Interface mutations in a nanobody designed against ribonuclease VapC

Target, ribonuclease VapC from Verrucomicrobiota: MRFLPDVNVLFPLMVSRHAHRSAALEWFDGRNEGQVAICRLTKLGVLRLLCTPQIMGADVLTPKAAIEAFGALEDDERIVFAAEPEGVDDVLKRFVARCATTPNLWSDAYLAAFAKQAGLKLVSFDRGFAKFPGWEFIRLEG

Starting nanobody (VHH): QVQLVETGGGLVQPGGSLRLSCTASGFSSNVIFDTWYRQAPGKQRELVAVILVGLGSTNYTDSVRGRFTISRDNTKNMVYLQMNSLKPEDTAVYYCNVGDDESWGQGTQVTVSS

Predicted starting complex, target first:
Amino acid sequence: MRFLPDVNVLFPLMVSRHAHRSAALEWFDGRNEGQVAICRLTKLGVLRLLCTPQIMGADVLTPKAAIEAFGALEDDERIVFAAEPEGVDDVLKRFVARCATTPNLWSDAYLAAFAKQAGLKLVSFDRGFAKFPGWEFIRLEG
Amino acid sequence: QVQLVETGGGLVQPGGSLRLSCTASGFSSNVIFDTWYRQAPGKQRELVAVILVGLGSTNYTDSVRGRFTISRDNTKNMVYLQMNSLKPEDTAVYYCNVGDDESWGQGTQVTVSS
Repeated sequence: MRFLPDVNVLFPLMVSRHAHRSAALEWFDGRNEGQVAICRLTKLGVLRLLCTPQIMGADVLTPKAAIEAFGALEDDERIVFAAEPEGVDDVLKRFVARCATTPNLWSDAYLAAFAKQAGLKLVSFDRGFAKFPGWEFIRLEG
Repeated sequence: QVQLVETGGGLVQPGGSLRLSCTASGFSSNVIFDTWYRQAPGKQRELVAVILVGLGSTNYTDSVRGRFTISRDNTKNMVYLQMNSLKPEDTAVYYCNVGDDESWGQGTQVTVSS
């Protein structure tokens, strides 16, 4: 495992009409077997978006269909599930101690702490992860 | 309106092969994945295979893994299910779907019998 993509990188891989789809597909195409980690938080995040009418419109999925679609992503040879590493909670607490409250604070801080403790490069279209010190972050543009 | 047409079913002996085809018309550019389902008499419709549009990643129900292959021809907007090493328990009506539980075709009958 080398990379931990955020929900905003994973979700465009699954949806035909997304502003980030071309950039996400190009990034993912360059990955090798076992390099891309999905964690429980990012899996649940993608599943929630697939089932959210405001996000999906007419294409909104039932929970059953969302599990089926996500299962196809999980079976890609580049994808591997990463269990939560030890020490994430302590790192999370340190990360948020210096942050202002934002709507995505806790999920962003968790993913940054997860990536740090698992030795993974966090990948996202969002600039906000740069505020978490001491770990490598890749920002995609597109 | 998406309209789905399944073809390629038939009667085949155990160990045989069939290739199912699905054509979607009334086009929706929002399709994110294609599925094959099957329904045996007196049973609920069950997932057989799924493929993600664009990525090409696939998943299969355990009973068909290694025997069935889903694929897509994006230029023809067609989805296929290659079924090898067929068994009597594969006997069912097979349906394709584009992630919409409301749009179903007539299906195509597959019968595997000695």

The site on the target is largely helical. Leu13, Met14, Leu25, Phe28, Ala65, Ala69, Ala72 and Leu73 provide nonpolar surface, alongside charged Arg21, Lys64, Glu68 and Asp75. Target loops contribute Val15, Ser16, Arg17, Asp59, Leu61 and Asp76.

All structures and binding outcomes described here are computed, and none has been measured. Numbering is sequential along each chain and follows no antibody scheme. Mutations always refer to the binder. Each candidate is built from and compared with the reference, the best design so far. The first reference is the starting nanobody, which has no reliable placement on the target.

1. The candidate carries p.Asn30Gln in CDR1, p.Ser57Arg in CDR2 and p.Gly99Ala in CDR3. The original residues have no assignable contacts. It ranks lower than the starting design and is set aside. All three residues grow larger, but the placement remains uncertain, so no contact explains the decline.

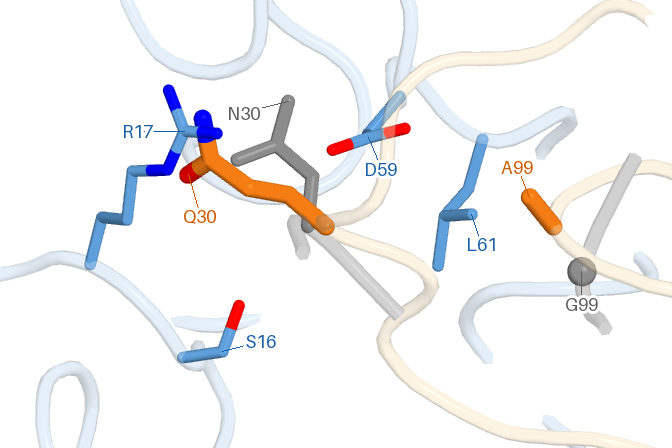
Mutations p.Asn30Gln and p.Gly99Ala, with old side chains in gray, new ones in orange and target Ser16, Arg17, Asp59 and Leu61 in blue. In every panel, a dashed line is a polar contact in that particular model; the discussion ignores those that don't recur across predictions.

2. The starting design, with its contacts undefined, receives p.Ser29Gly in CDR1, p.Gly54Tyr in CDR2 and p.Gly99Asn in CDR3. This candidate is predicted to bind far better and becomes the reference. A defined pose appears: Tyr54 lies against target Val15, Ser16 and Arg21, Asn99 meets target Leu61, and Gly29 grazes target Asp59. The tyrosine plausibly supplies packing surface that glycine lacks, although its contribution is not isolated.

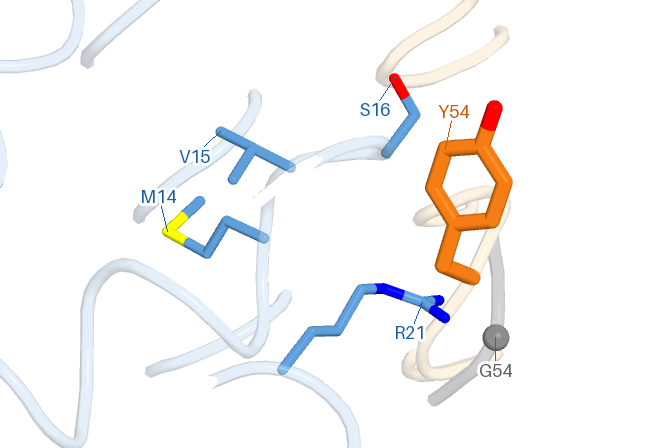
Mutation p.Gly54Tyr with target Met14, Val15, Ser16 and Arg21.

3. The mutations are p.Asn30Ile, p.Phe33Val and p.Ser57Phe. In the reference, Asn30 hydrogen-bonds to target Ser16 and Asp59, CDR1 residue Phe33 covers target Leu61, Ala65, Glu68 and Ala69, and Ser57 hydrogen-bonds to target Asp76. The candidate ranks far lower and is dropped. It has no dependable pose, possibly because valine covers less surface than a ring and phenylalanine cannot replace the serine's hydrogen bond.

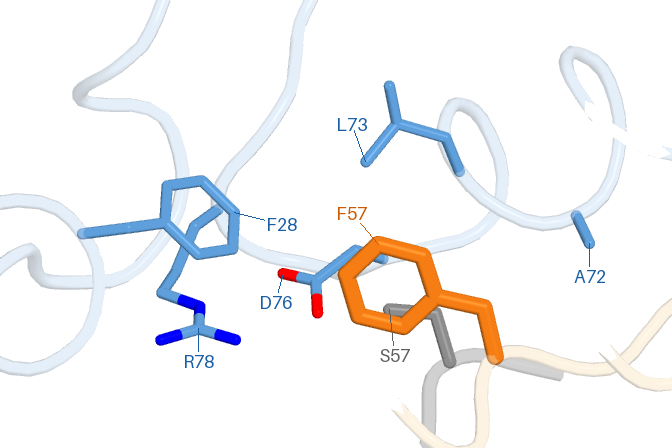
Mutation p.Ser57Phe with target Phe28, Ala72, Leu73 and Asp76.

4. This candidate combines p.Asn30Trp, p.Ser57Asn and p.Asn59Ser. The first two replace the hydrogen-bond partners of target Ser16, Asp59 and Asp76, while Asn59 in CDR2 rests on target Gly71, Ala72 and Asp75. Predicted binding is far worse, and the reference stands. The binder cannot be placed with confidence, so crowding by tryptophan and altered bonding geometry at position 57 remain conjectures.

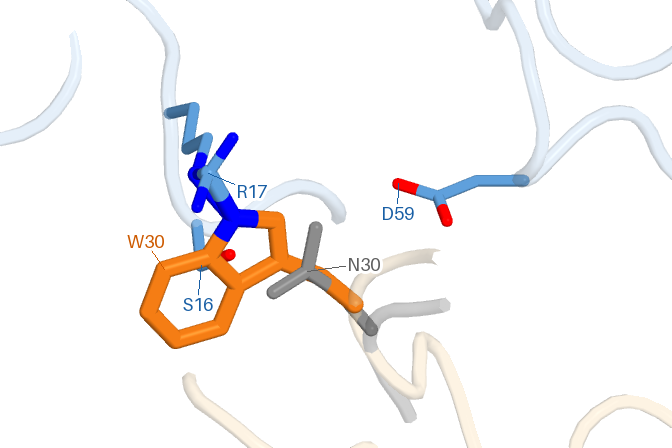
Mutation p.Asn30Trp with target Ser16, Arg17 and Asp59.

5. The changes are p.Thr35Asn, p.Tyr54Leu and p.Thr58Gln. Thr35 in CDR1 brushes target Glu68, Tyr54 contacts target Val15, Ser16 and Arg21, and Thr58 in CDR2 skims target Ala72 and Asp75. The ranking is essentially unchanged, and the reference is kept. Asn35 gains a hydrogen bond to target Glu68, Leu54 retains the tyrosine's partners and adds target Met14, and Gln58 stays peripheral. Position 54 apparently does not need an aromatic ring.

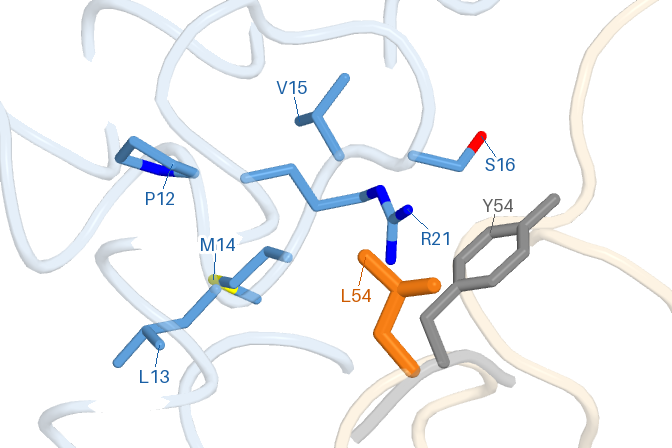
Mutation p.Tyr54Leu with target Met14, Val15, Ser16 and Arg21.

6. Here p.Ile32Tyr in CDR1 accompanies p.Leu52Val and p.Tyr54Phe in CDR2. Ile32 touches target Met56 and Leu61, Leu52 sits among target Met14, Ala69, Ala72 and Leu73, and Tyr54 lies by target Ser16 and Arg21. The combination is predicted to bind far worse and is discarded. No reliable pose remains. Extra bulk at position 32, shorter reach at 52 or the lost hydroxyl at 54 could each contribute.

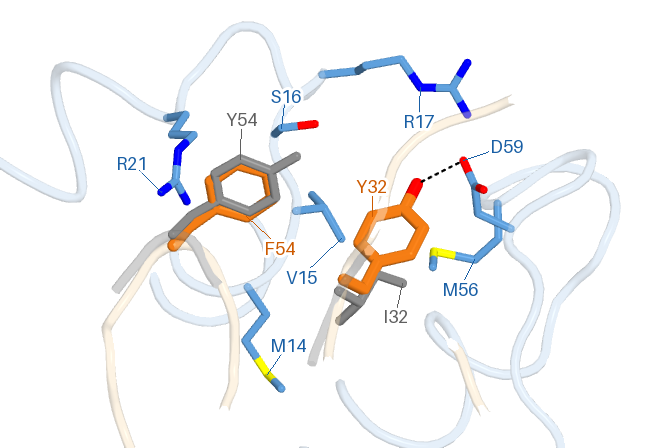
Mutations p.Ile32Tyr and p.Tyr54Phe with target Val15, Ser16, Arg21 and Met56.

7. Three residues are enlarged by p.Gly29Arg, p.Phe33Trp and p.Ser57Arg. Gly29 just reaches target Asp59, Phe33 covers the surface around target Ala65 and Ala69, and Ser57 bonds to target Asp76. The candidate ranks far below the reference, which is retained. Its placement is unresolved. Arginine could in principle pair with either aspartate, but the larger side chains may not fit the existing interface.

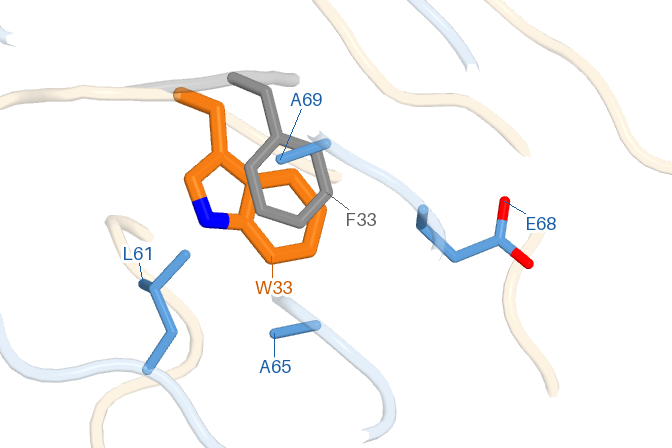
Mutation p.Phe33Trp with target Leu61, Ala65, Glu68 and Ala69.

8. The candidate introduces p.Ser28Thr, p.Asn30Ile and p.Asp100Gly. Ser28 in CDR1 has no persistent contact, and Asn30 bonds to target Ser16 and Asp59. Asp100 in CDR3 forms a salt bridge with target Lys64 and touches target Ala65, but also lies near target Glu68. The candidate ranks higher and becomes the reference. Thr28 remains free, and Ile30 leans on target Arg17 and Asp59, keeping the backbone hydrogen bond to the latter. Gly100 only grazes target Ala65. Relief of repulsion from target Glu68 may outweigh the lost salt bridge. Elsewhere, binder Leu47 gains contact with that glutamate, and Tyr54 with target Leu25. The result also suggests that Ile30 is not the main liability in candidate 3.

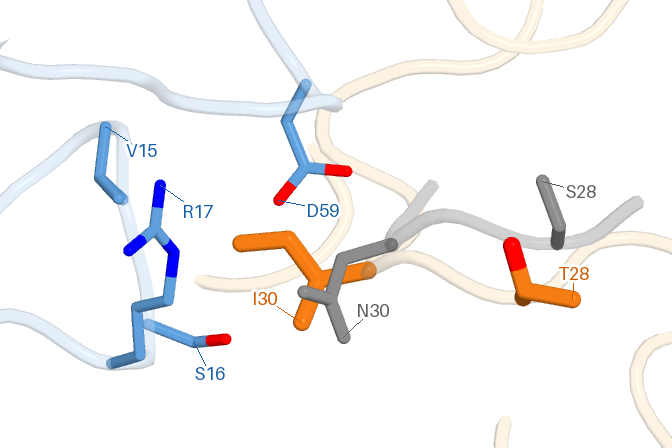
Mutations p.Asn30Ile and p.Ser28Thr with target Val15, Ser16, Arg17 and Asp59.

9. CDR2 receives p.Leu52Met, p.Tyr54Phe and p.Ser57Lys. Leu52 contacts target Met14, Ala69, Ala72 and Leu73, and Ser57 bonds to target Asp76. Tyr54 now touches target Leu13, Ser16, Arg21 and Leu25 and hydrogen-bonds to that arginine's backbone. Binding is predicted to be far worse, so none is adopted. The pose shifts: Met52 keeps only the two alanines, Phe54 moves toward target Phe28 and Leu73, and framework Tyr37 loses its hydrogen bond to target Lys64. A new salt bridge between Lys57 and target Asp76 apparently cannot offset the rearranged packing.

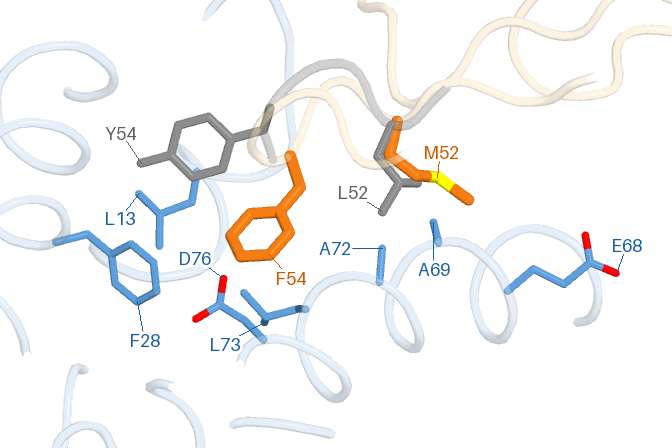
Mutations p.Tyr54Phe and p.Leu52Met, with the old binder superposed on the new pose, beside target Leu13, Phe28, Ala69, Ala72 and Leu73.

10. CDR1 receives p.Ile30Val, p.Ile32Val and p.Phe33His. Ile30 contacts target Arg17 and Asp59, Ile32 touches target Leu61, and Phe33 spans target Leu61, Ala65, Glu68 and Ala69. The candidate ranks lower and is not kept. Both valines find new nonpolar partners, but His33 holds only the two alanines, and binder Tyr54 loses target Arg21 and Leu25. The smaller, more polar ring may cover this surface less effectively.

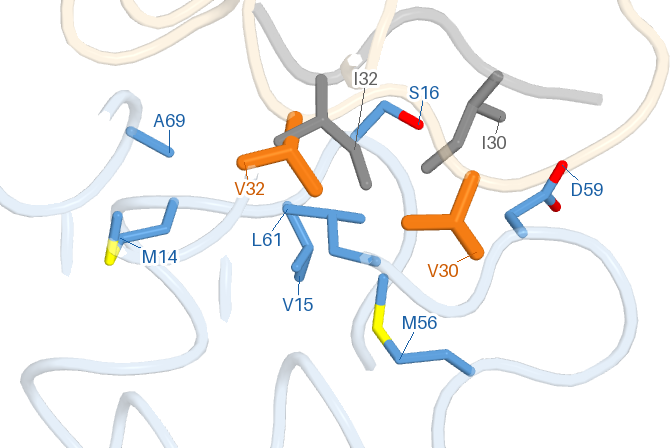
Mutations p.Ile30Val and p.Ile32Val with target Met14, Val15, Met56, Asp59 and Leu61.

11. The mutations are p.Phe33Met, p.Tyr54Ala and p.Asn99Tyr. Phe33 has the same four partners, Tyr54 contacts target Leu13, Ser16, Arg21 and Leu25, and Asn99 lightly touches target Leu61 and Ala65. A far lower ranking leaves the reference in place. Met33 retains only target Ala65 and Ala69, and Ala54 scarcely reaches its neighbors. These losses probably exceed any benefit from Tyr99 settling against target Leu61.

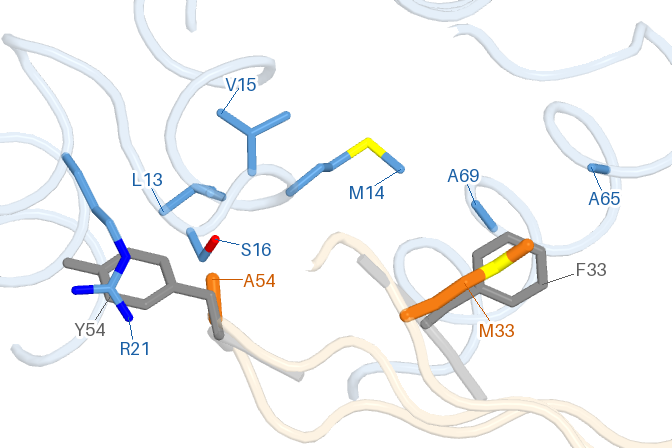
Mutations p.Tyr54Ala and p.Phe33Met with target Leu13, Ser16, Arg21, Ala65 and Ala69.

12. This candidate carries p.Ile30Leu, p.Leu55Gly and p.Gly100Pro. Ile30 lies against target Arg17 and Asp59, Leu55 in CDR2 meets target Phe28, and Gly100 grazes target Ala65. It is predicted to bind far worse and is dropped. Without a trustworthy pose the cause is uncertain, though glycine removes a hydrophobic side chain and proline may constrain CDR3 unfavorably.

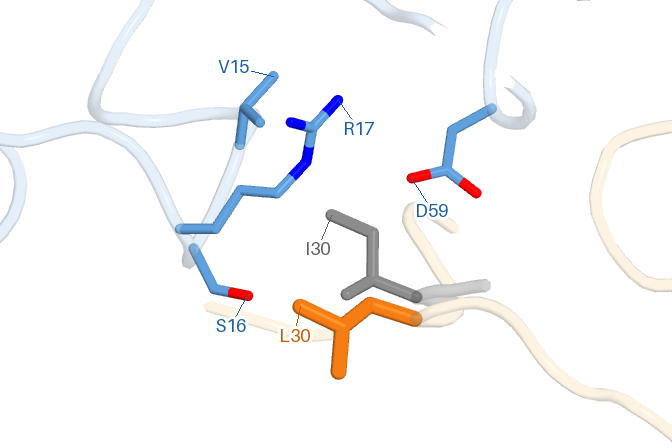
Mutation p.Ile30Leu, superposed on the reference pose, with target Val15, Ser16, Arg17 and Asp59.

13. The changes p.Ile32Phe, p.Phe33Thr and p.Leu55Ser affect two residues that share target Leu61 and one that touches target Phe28. The result ranks far lower, and the reference holds. No clear binding geometry emerges. Small polar residues at positions 33 and 55 probably match their largely nonpolar partners poorly, and a ring at position 32 does not rescue the combination.

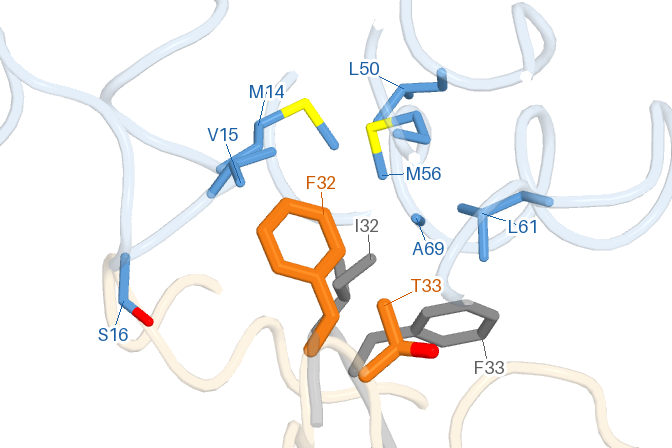
Mutations p.Ile32Phe and p.Phe33Thr, superposed on the reference pose, with target Met14, Met56, Leu61 and Ala69.

14. The candidate pairs p.Tyr54Val with p.Asn59Ser. Tyr54 contacts target Leu13, Ser16, Arg21 and Leu25 and bonds to the arginine's backbone, while Asn59 rests on target Gly71, Ala72 and Asp75. The pair is predicted to bind better and is carried forward as the reference. Val54 gives up the hydrogen bond but keeps all four partners and adds target Val15. Ser59 hydrogen-bonds to target Asp75, and binder Ile32 regains target Met56. Compact packing and the new polar bond may both help, but their effects cannot be separated.

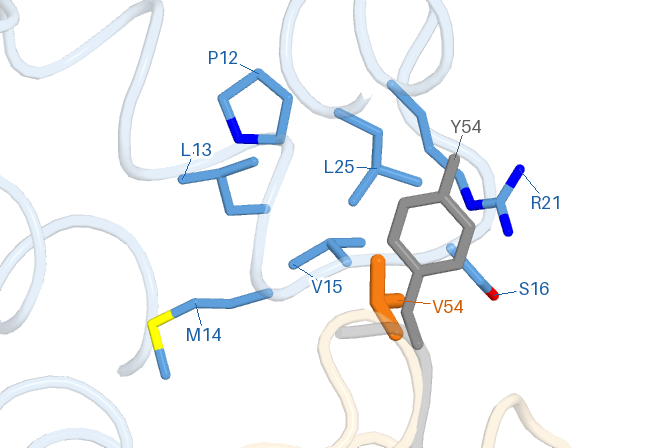
Mutation p.Tyr54Val with target Leu13, Val15, Ser16, Arg21 and Leu25.

15. Here p.Phe33Val and p.Val53Thr accompany the reversion p.Val54Tyr. Phe33 spans target Leu61, Ala65, Glu68 and Ala69, Val53 in CDR2 has no stable contact, and Val54 has the five partners just described. The candidate ranks lower and is set aside. Val33 reaches only target Leu61 and Ala69, Tyr54 reaches only target Ser16 and Arg21, and Thr53 adds no contact. Reduced packing at two positions is the likely cost.

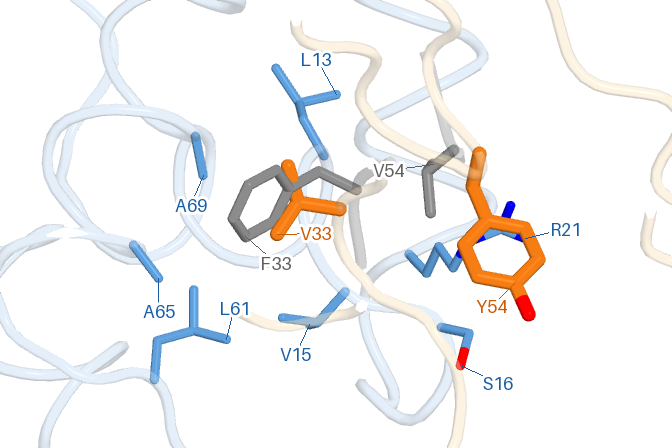
Mutations p.Val54Tyr and p.Phe33Val with target Ser16, Arg21, Leu61, Ala65 and Ala69.

16. The mutations are p.Ile30Glu, p.Phe33Tyr and p.Ser59Asn. Ile30 touches target Arg17 and Asp59, Phe33 covers the patch around target Ala65, and Ser59 bonds to target Asp75. Predicted binding is about the same, so the reference stays. Glu30 hydrogen-bonds to target Ser16 but brings a like charge near target Asp59. Tyr33 hydrogen-bonds to target Glu68 and the backbone of target Ala65, while Asn59 loses the serine's bond. Gains and losses plausibly cancel.

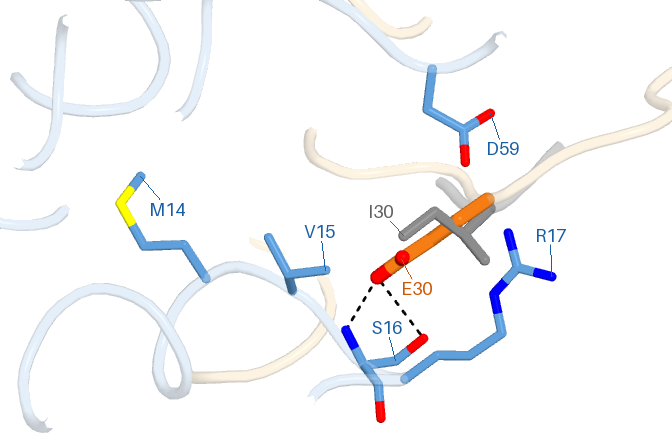
Mutation p.Ile30Glu with target Val15, Ser16, Arg17 and Asp59.

17. The mutations p.Ser57Phe and p.Ser59Asn replace the serines that hydrogen-bond to target Asp76 and Asp75, respectively. This candidate ranks far lower and is discarded. Phe57 contacts target Phe28, Ala72, Leu73 and Asp76, and Asn59 adds target Gly71, yet both hydrogen bonds disappear. More packing seems a poor exchange for satisfying the carboxylates. Phe57 is the stronger suspect, since Asn59 is present in earlier references.

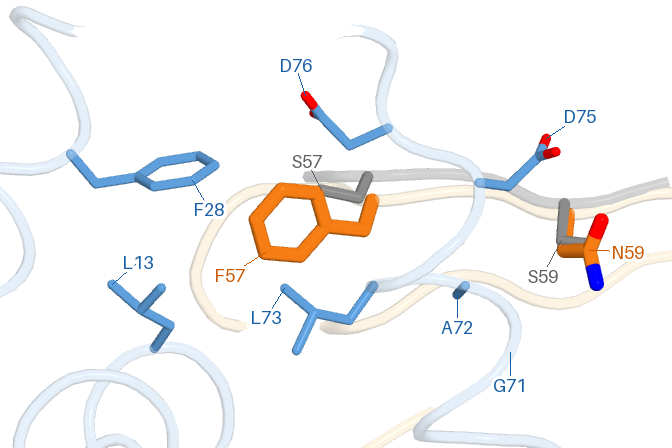
Mutations p.Ser57Phe and p.Ser59Asn with target Phe28, Ala72, Leu73, Asp75 and Asp76.

18. The candidate combines p.Ile30Val, p.Leu52Ile and p.Leu55His. Ile30 contacts target Arg17 and Asp59, Leu52 contacts target Met14, Ala69, Ala72 and Leu73, and Leu55 contacts target Leu13 and Phe28. It is predicted to bind far worse and is not adopted. Val30 loses its packing against target Asp59, Ile52 loses target Ala69, and His55 loses target Phe28 while hydrogen-bonding to the backbone of target Leu13. Thinner hydrophobic packing in CDR2 probably outweighs that bond.

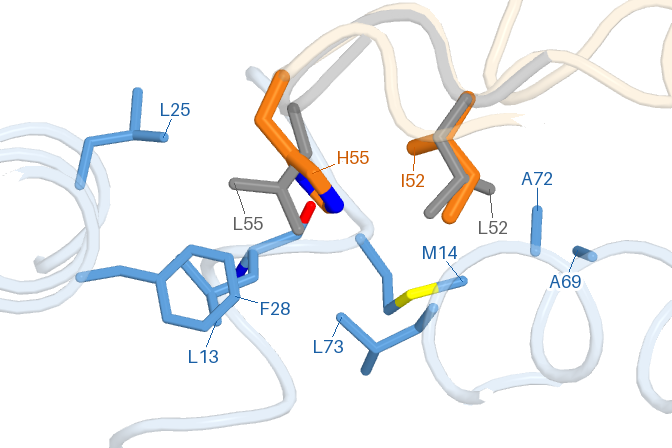
Mutations p.Leu52Ile and p.Leu55His with target Leu13, Met14, Phe28, Ala69 and Leu73.

The best design overall is candidate 14: QVQLVETGGGLVQPGGSLRLSCTASGFTGIVIFDTWYRQAPGKQRELVAVILVVLGSTSYTDSVRGRFTISRDNTKNMVYLQMNSLKPEDTAVYYCNVNGDESWGQGTQVTVSS

It carries p.Ser28Thr, p.Ser29Gly, p.Asn30Ile, p.Gly54Val, p.Asn59Ser, p.Gly99Asn and p.Asp100Gly. It is predicted to bind far better than the starting nanobody, and its interface is modelled with confidence.

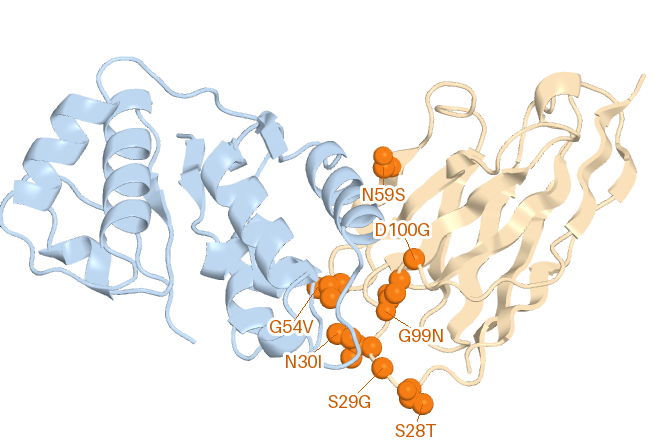
The final complex, with the target in pale blue, the binder in pale orange and side chains that differ from the start as orange spheres.

The predictions favor a hydrophobic center bordered by small polar side chains, although every candidate changes several residues and preferences at single positions are therefore inferred. In CDR2, Leu52 fits among target Met14, Ala69, Ala72 and Leu73, and Leu55 covers target Leu13 and Phe28. Position 54 favors enough side chain to pack near target Val15 and Arg21: valine appears in the best design, with tyrosine and leucine workable in earlier ones. In CDR1, position 33 favors phenylalanine, or possibly tyrosine, over target Ala65 and Ala69. Ile32 covers target Met56 and Leu61, while the more tolerant position 30 bonds to target Asp59 through its backbone.

Among polar contacts, the predictions favor serines at binder positions 57 and 59, facing target Asp76 and Asp75. The framework also contributes, with Tyr37 hydrogen-bonding to target Lys64 and Glu68, and Arg65 forming a salt bridge with target Asp75. The predictions weigh against enlarging binder Ser57, replacing Phe33 with a nonaromatic residue, histidine or tryptophan, placing a ring at position 32, or exchanging Leu52 or Leu55. Glycine, alanine and phenylalanine at position 54, and an acid at position 100 beside target Glu68, also accompany lower rankings.